Q: The target is a PadR family transcriptional regulator: MWERKFFLGFIRIHLLYHADKGEIYGVEMMEELRRHGYAISPGTLYPILHSLERDGYLVSNSKNVHGKVRRYYRITRRGEQILKEARKKIRELIDEVME

The starting design is an antibody Fv: VH: EVQLVESGGGLVQPGGSLRLSCAASGFTFDDFPMNWVRQAPGKGLEWVGEIATIFLLGTTHYAESVKGRFTISRDDSKNSLYLQMNSLKTEDTAVYYCARLVARKIEGESEDLNLDPWGQGTTVTVSS VL: DIVMTQTPLSLSVTPGQPASISCKSSQSLLFAYGRTFLNWVLQKPGQSPQRLIYEASKRDSGVPDRFSGSGSGTDFTLKISRVEAEDVGVYYCMQLDELITFGQGTKLEIK

Computed backbone of the complex, before any changes:
Amino acid sequence: MWERKFFLGFIRIHLLYHADKGEIYGVEMMEELRRHGYAISPGTLYPILHSLERDGYLVSNSKNVHGKVRRYYRITRRGEQILKEARKKIRELIDEVME
Amino acid sequence: EVQLVESGGGLVQPGGSLRLSCAASGFTFDDFPMNWVRQAPGKGLEWVGEIATIFLLGTTHYAESVKGRFTISRDDSKNSLYLQMNSLKTEDTAVYYCARLVARKIEGESEDLNLDPWGQGTTVTVSS
Amino acid sequence: DIVMTQTPLSLSVTPGQPASISCKSSQSLLFAYGRTFLNWVLQKPGQSPQRLIYEASKRDSGVPDRFSGSGSGTDFTLKISRVEAEDVGVYYCMQLDELITFGQGTKLEIK
């Protein structure tokens, strides 16, 4: 149970990191996470994207790309602030546990 | 009904400490970022700080005027938000509100961002 | 921190006359996909703040159409076409783009 909460928090920070670099969409992020060894379903990922938008960390827009409608996400300035502080906490943990 | 109730306000001398509490009910507390806002007598609203959910490591942000002196924490098991105030100054005298950060979907509209609800406030007086 | 500057800080208005409140941010609030996290709220005497306008120009549910918001980027305006006695209180612009900050408030009174 605690592993799942940690995992879902990791996914959120990972999504914010990529959304800070440019627009992202769900299929792209599932592929990105698979490269890191995490198989995540649409039924898990899309609720996370939705919650990040509801909390004001992402904004989204639907676009037609090659005849397919996709929902793209960008990080907000609020999301940038939260990501910055989360990275500080992660670095503190790394410094302590990695010696 | 969604409610927030502040407590712990009172009279304290400059340099003293005080801990405020905010009890939440009627919603899933651990799903939402939470905020403190204050209003000095006869003055406007001033944002004090925010705490994120545990899924974002409970990260906090503070207004420059309180940074280093105030600490926001939350206990999701008790549906409670806290504000620890140290090294209090007379300019910290205010009514202190807790408020939930929420985006609500208005029918036919995109989600929008707001502080809702607000508590009724608890009064802190810092005086010799 | 984004600084929000309201003018005027006080208004005294005859019932039925218009009122206008200006709010300026220290940096642009325009962001991706045309989103602007700028709200107008009213704090009536003895009450908690209630939202009137969101996203600079959209009226919240139940808000009379005599209230309108406009502006973009750094300059925003709240207008009341015909002030009524129940409109008394303190009006704040509020940005939620980068953390949260409020303008100083504009106290509206009836002459």

How does it sit on the target?

A: Every structure and outcome here is computed, and none comes from a binding measurement. Numbering runs sequentially along each chain, with antibody residues marked heavy or light.

CDR-H2 lays heavy F55, L56 and L57 against the target's helices. In CDR-L1, light Y33 rests on the target's strands and hydrogen bonds to target E23. Between these patches, heavy E50 and light D97 form salt bridges with target R78 and R77, respectively. This design is the parent sequence until a candidate improves on it.

Q: What does heavy G58W with light A32D+Y33H do?

A: The heavy G58 backbone hydrogen bonds to target K89, light A32 touches target R74, and light Y33 covers target E23, V59, S60, N61 and R74. The candidate is predicted to bind far more weakly. No reliable pose emerges, so contacts cannot show which substitution is responsible.

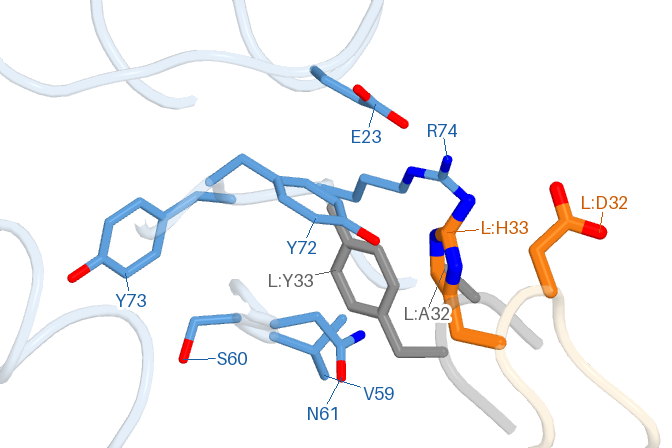
Light Y33H and A32D near target E23, V59, N61 and R74, with old side chains gray, new ones orange and target residues blue. Throughout, dashed lines are the polar contacts of just the one model drawn; the text goes by what most predictions agree on, which may be fewer bonds.

Q: What about heavy E111D with light L96Y+L99F?

A: Heavy E111 hydrogen bonds to target H50 and touches R54. Light L96 grazes target R78, while light L99 bonds to it through the backbone and touches target Q81. This is a predicted gain, and it becomes the parent sequence. Light F99 lies against target R78 and Q81, heavy D111 keeps only target R54, and light Y96 has no lasting contact. The phenyl ring may improve packing, though its effect is not isolated.

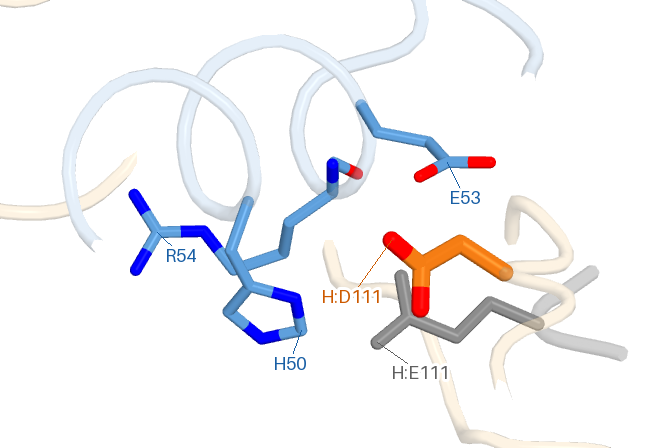
Heavy E111D beside target H50, E53 and R54.

Q: And heavy L56Y+L57Y+T59W?

A: Heavy L56 touches target R12, Y57 and I82; heavy L57 meets target I13, A86, K89 and I90; heavy T59 meets target E85, A86 and K89. Predicted binding is weaker. Heavy Y56 and W59 add contacts, but heavy Y57 loses its hold, suggesting that the helices cannot accommodate all this aromatic bulk.

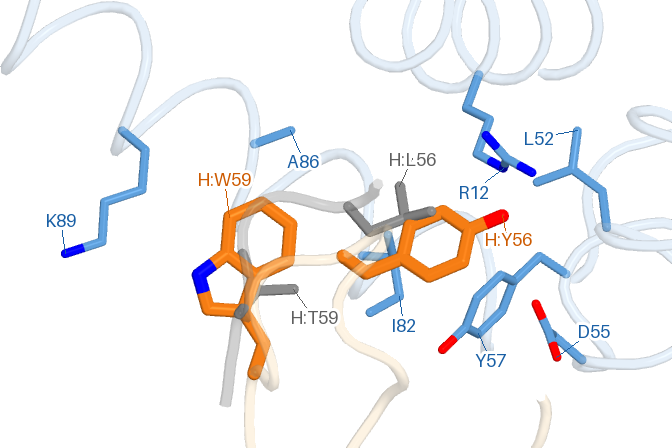
Heavy L56Y and T59W among target R12, Y57, I82 and K89.

Q: How does heavy T59I+L113I with light F99P fare?

A: Heavy T59 lies along target E85, A86 and K89, heavy L113 against target G56, and light F99 against target R78 and Q81. The predicted loss is large. The isoleucines keep those contacts, but light P99 disengages and CDR-H2 loses backbone bonds to target K89. Either change could contribute.

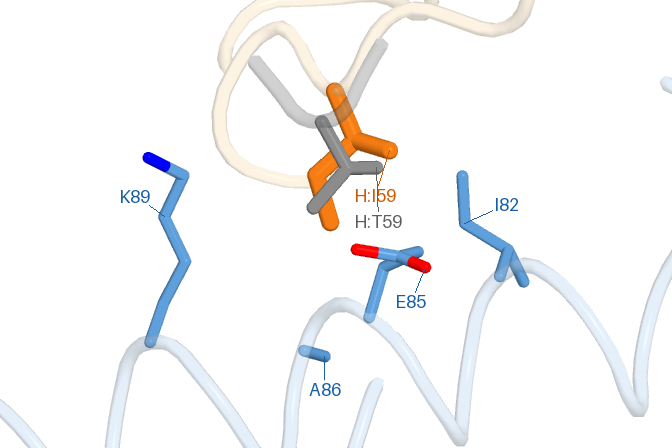
Heavy T59I beside target I82, E85, A86 and K89.

Q: What comes of heavy T59D+E109D?

A: Heavy T59 sits by target E85 and K89, while heavy E109 only brushes target E53 and R71. The pair is expected to reduce affinity sharply. Heavy D59 gains a salt bridge to target K89, yet heavy L57 leaves target I90, and heavy D109 makes no stable contact. The charge pair may not repay the disturbed packing.

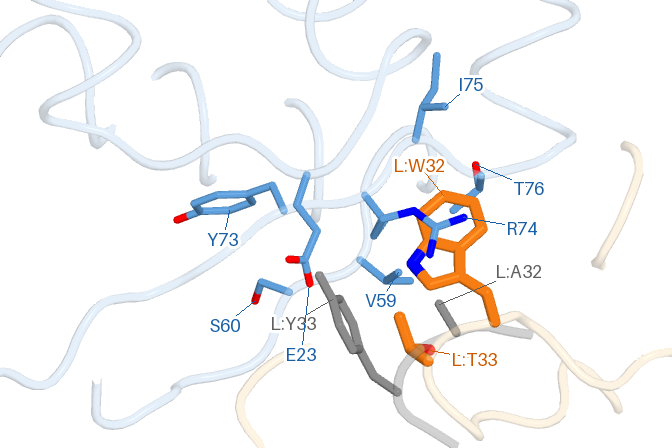
Light Y33T and A32W, laid onto the earlier pose, near target E23, V59 and R74.



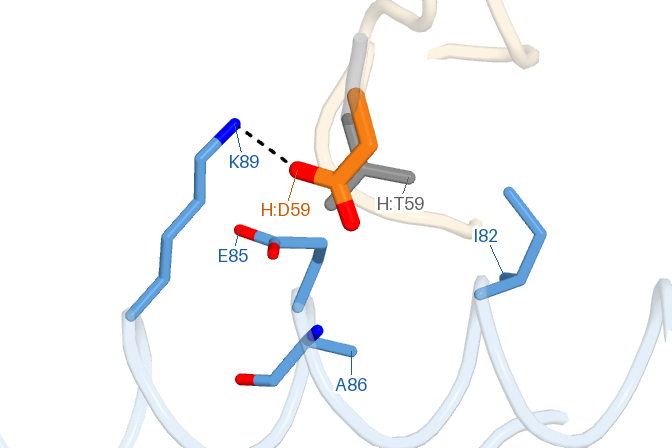
Heavy T59D beside target I82, E85, A86 and K89.

Q: And heavy E50Q with light A32W+Y33T, which is tried just before that pair on the same parent sequence?

A: Heavy E50 pairs with target R78, and light A32 and Y33 both touch target R74. Predicted binding is much weaker, with no dependable pose. Removing a charge partner and the tyrosine ring together plausibly loosens separate anchors.

Q: What about heavy E50Y+A103I+K105T?

A: Heavy E50 bridges to target R78, heavy A103 touches target R54, and heavy K105 skims target H50. This is predicted to bind far worse. Heavy Y50 hydrogen bonds to target Y57, but the salt bridge is gone, and heavy H61 loses target Q81 and I82. A neutral ring probably serves the arginine less well than a carboxylate.

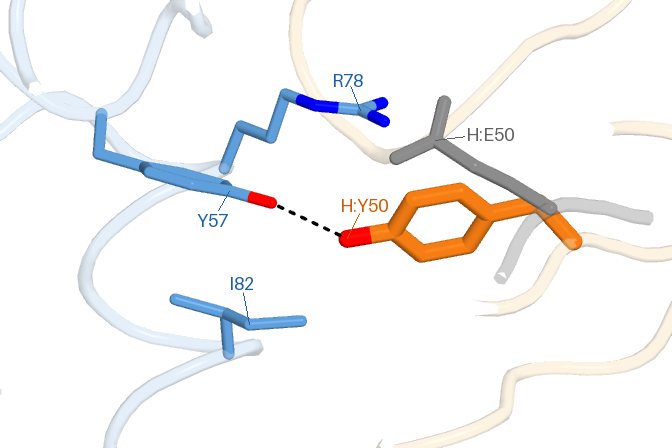
Heavy E50Y among target Y57, R78 and I82.

Q: And heavy L56N with light D97E?

A: Heavy L56 meets target R12, Y57 and I82, and light D97 pairs with target R77. The result is a predicted loss. Light E97 preserves the salt bridge, whereas heavy N56 bonds to target D55 and gives up R12 and I82. Lost nonpolar packing is the likelier cause.

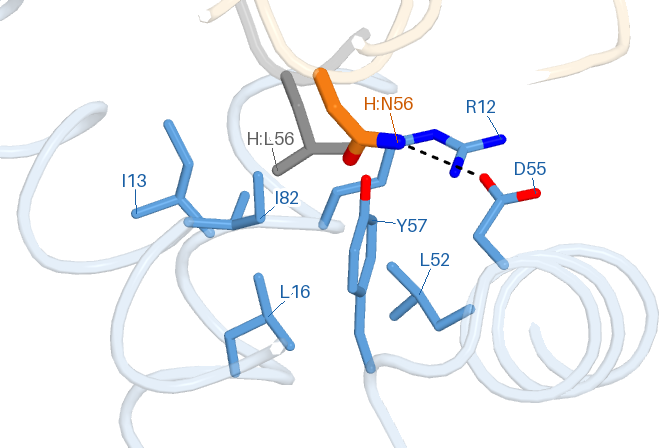
Heavy L56N among target R12, D55, Y57 and I82.

Q: What does heavy T59D+L113Y do?

A: Heavy T59 contacts target E85, A86 and K89, and heavy L113 touches target G56. The candidate is predicted to bind much more weakly. The antibody shifts: heavy Y113 keeps target G56, but heavy D59 merely grazes target Y57 and I82. An acid near target E85 may be unwelcome.

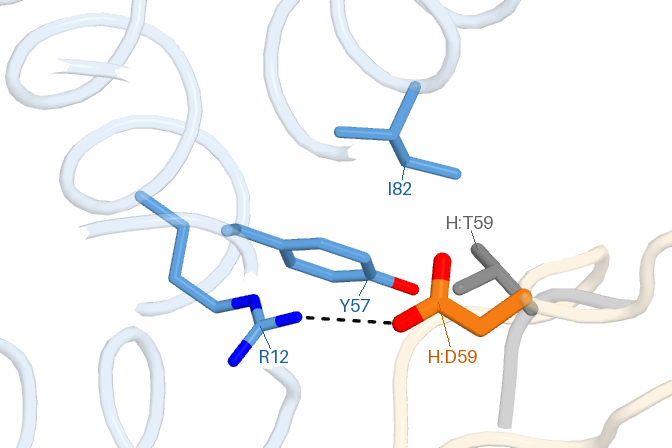
Heavy T59D near target R12, Y57 and I82, with the old binder laid onto the new pose.

Q: How about light F31L+Y33S?

A: Light F31 rests on target V59, I75 and T76, next to light Y33 on the strands. A large loss is predicted, and the pose is uncertain. Removing both rings probably strips away much of this loop's packing surface.

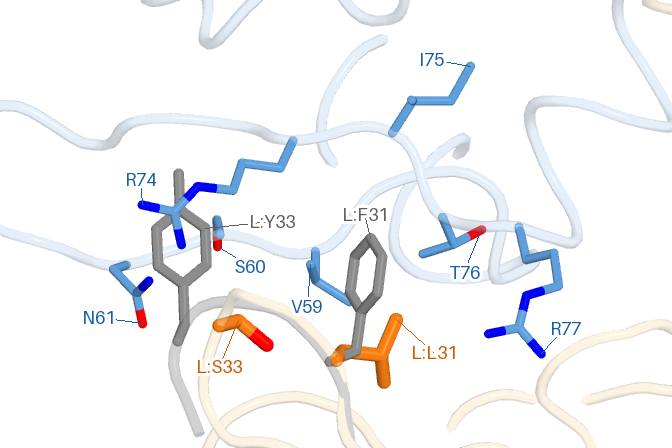
Light Y33S and F31L near target V59, N61, R74 and I75.

Q: And light F31L+Y33S together with heavy F55H?

A: The light rings cover the strands, while heavy F55 touches target K5, L8, G9 and R12. Predicted binding is again far weaker than the parent sequence's, without a trustworthy pose. The light pair does this by itself, so little can be learned about the histidine.

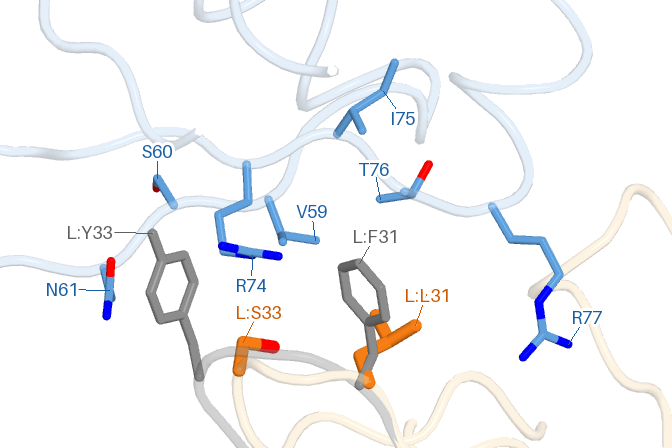
Light Y33S and F31L beside target V59, S60, R74 and T76.

Q: What happens with light Y33T+D97K?

A: Light Y33 hydrogen bonds to target E23, and light D97 bridges to target R77. These substitutions are expected to reduce affinity greatly. There is no settled pose to inspect, but lysine could repel the arginine, and threonine lacks tyrosine's reach.

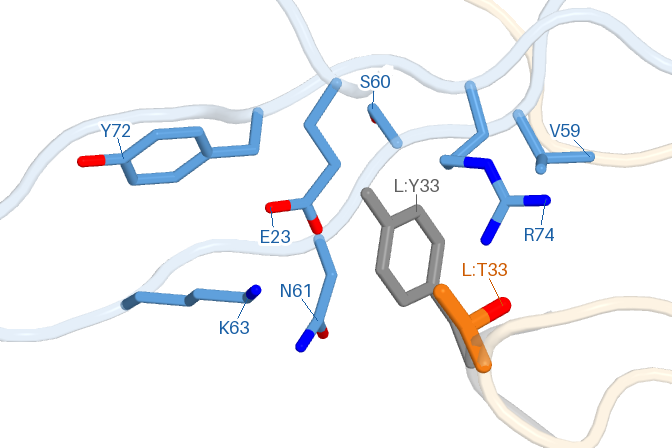
Light Y33T, laid onto the earlier pose, near target E23, V59, N61 and R74.

Q: What about heavy R104S+L115M?

A: Neither original residue touches the target consistently. The candidate is predicted to bind more tightly and becomes the parent sequence. Heavy S104 forms a backbone-to-backbone hydrogen bond with target R54, while heavy M115 stays out of steady contact. Heavy F32 and I106 also meet target R54, and light R35 bridges to target E53, although some contacts around CDR-H2 lapse. The pair may let CDR-H3 settle differently against the helix.

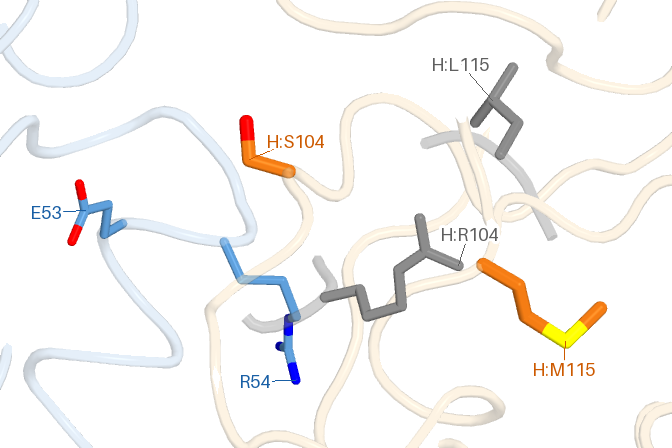
Heavy R104S and L115M with target E53 and R54, the old binder laid onto the new pose.

Q: And heavy D31Y+F55L with light F37L?

A: The heavy D31 backbone bonds to target R54, heavy F55 covers target K5, L8, G9 and R12, and light F37 touches target V59 and T76. This is predicted to bind worse. Heavy L55 keeps the same partners, but heavy Y31 and light L37 make only glancing contact, which may explain the loss.

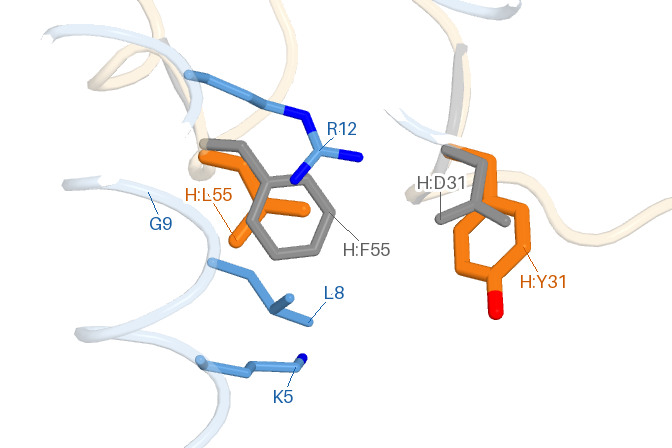
Heavy F55L and D31Y with target K5, L8, G9 and R12.

Q: How does heavy D31Y+P33H+L56V fare?

A: Heavy D31 bonds to target R54, heavy P33 touches target D55, and heavy L56 meets target Y57 and I82. Predicted binding is weaker. Heavy H33 adds a hydrogen bond to target D55, but heavy Y31 and F32 lose target R54, and heavy V56 misses target Y57. Those losses seem to outweigh the new bond.

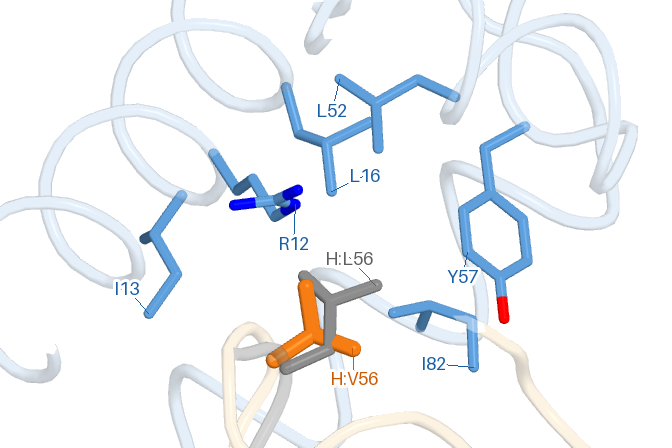
Heavy L56V among target R12, L52, Y57 and I82.

Q: What does light Y33I+F37L do?

A: Light Y33 spans target E23 and the strands, and light F37 meets target V59 and T76. The pair is expected to reduce affinity. Light I33 stays on the strands but loses target E23, and light L37 moves to target G56. Aliphatic packing apparently replaces the rings only in part.

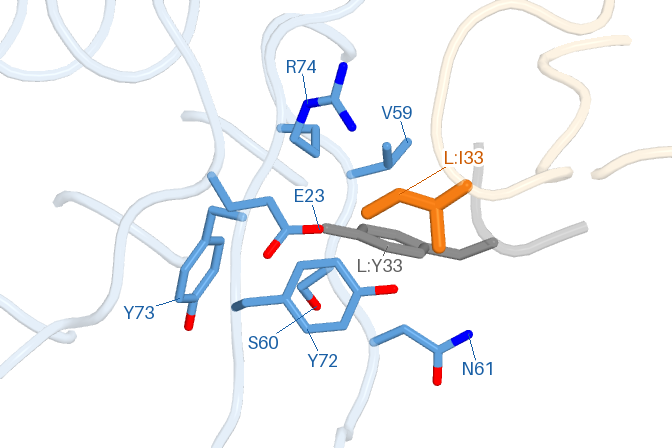
Light Y33I near target E23, V59, N61, Y72 and R74.

Q: And heavy T59E with light Y33V+R35Y?

A: Heavy T59 touches target E85 and K89, light Y33 covers the strands, and light R35 bridges to target E53. This is a predicted loss. Heavy E59 pairs with target K89 but sits near the like-charged E85, light V33 retains only target R74, and light Y35 forfeits the salt bridge. Each could play a part.

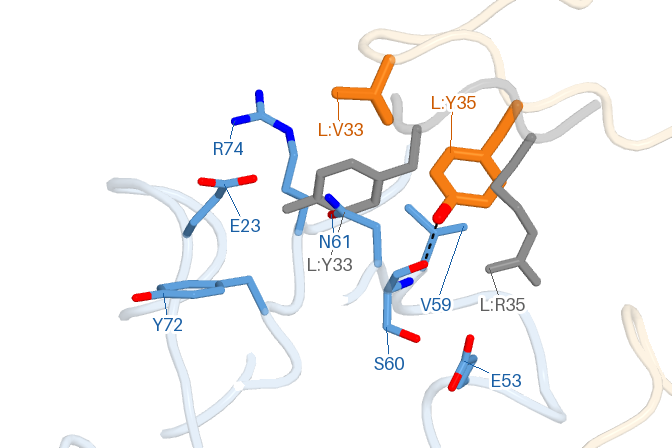
Light Y33V and R35Y near target E23, E53, V59 and R74.

Q: Which design comes out best overall?

A: The one carrying heavy R104S+E111D+L115M and light L96Y+L99F. It is predicted to bind far more tightly than the start, with moderate confidence in the modelled interface.

Its sequence is: VH: EVQLVESGGGLVQPGGSLRLSCAASGFTFDDFPMNWVRQAPGKGLEWVGEIATIFLLGTTHYAESVKGRFTISRDDSKNSLYLQMNSLKTEDTAVYYCARLVASKIEGESDDLNMDPWGQGTTVTVSS VL: DIVMTQTPLSLSVTPGQPASISCKSSQSLLFAYGRTFLNWVLQKPGQSPQRLIYEASKRDSGVPDRFSGSGSGTDFTLKISRVEAEDVGVYYCMQYDEFITFGQGTKLEIK

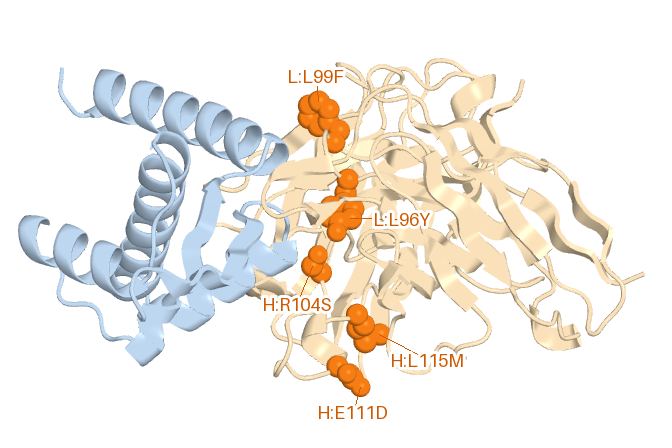
The final complex, with the target pale blue, the binder pale orange and side chains that differ from the start as orange spheres.

Q: What does this target want from a binder?

A: The substitutions come in groups, so preferences at single positions are inferences. On the target's strands, the predictions favor aromatics at light 31, 33 and 37, especially light Y33, which combines broad packing with a hydrogen bond to target E23. On the helices, they favor keeping heavy F55, leucines at heavy 56 and 57, and the small, neutral heavy T59.

They also favor matching charges: heavy E50 for target R78, an acid at light 97 for target R77, and light R35 for target E53. The predicted gains accompany phenylalanine at light 99 and a CDR-H3 backbone that meets target R54 at heavy S104.

The predictions argue against crowding CDR-H2 with further aromatics, placing an acid at heavy 59, shrinking the CDR-L1 rings, or trading established packing and salt bridges for a new hydrogen bond.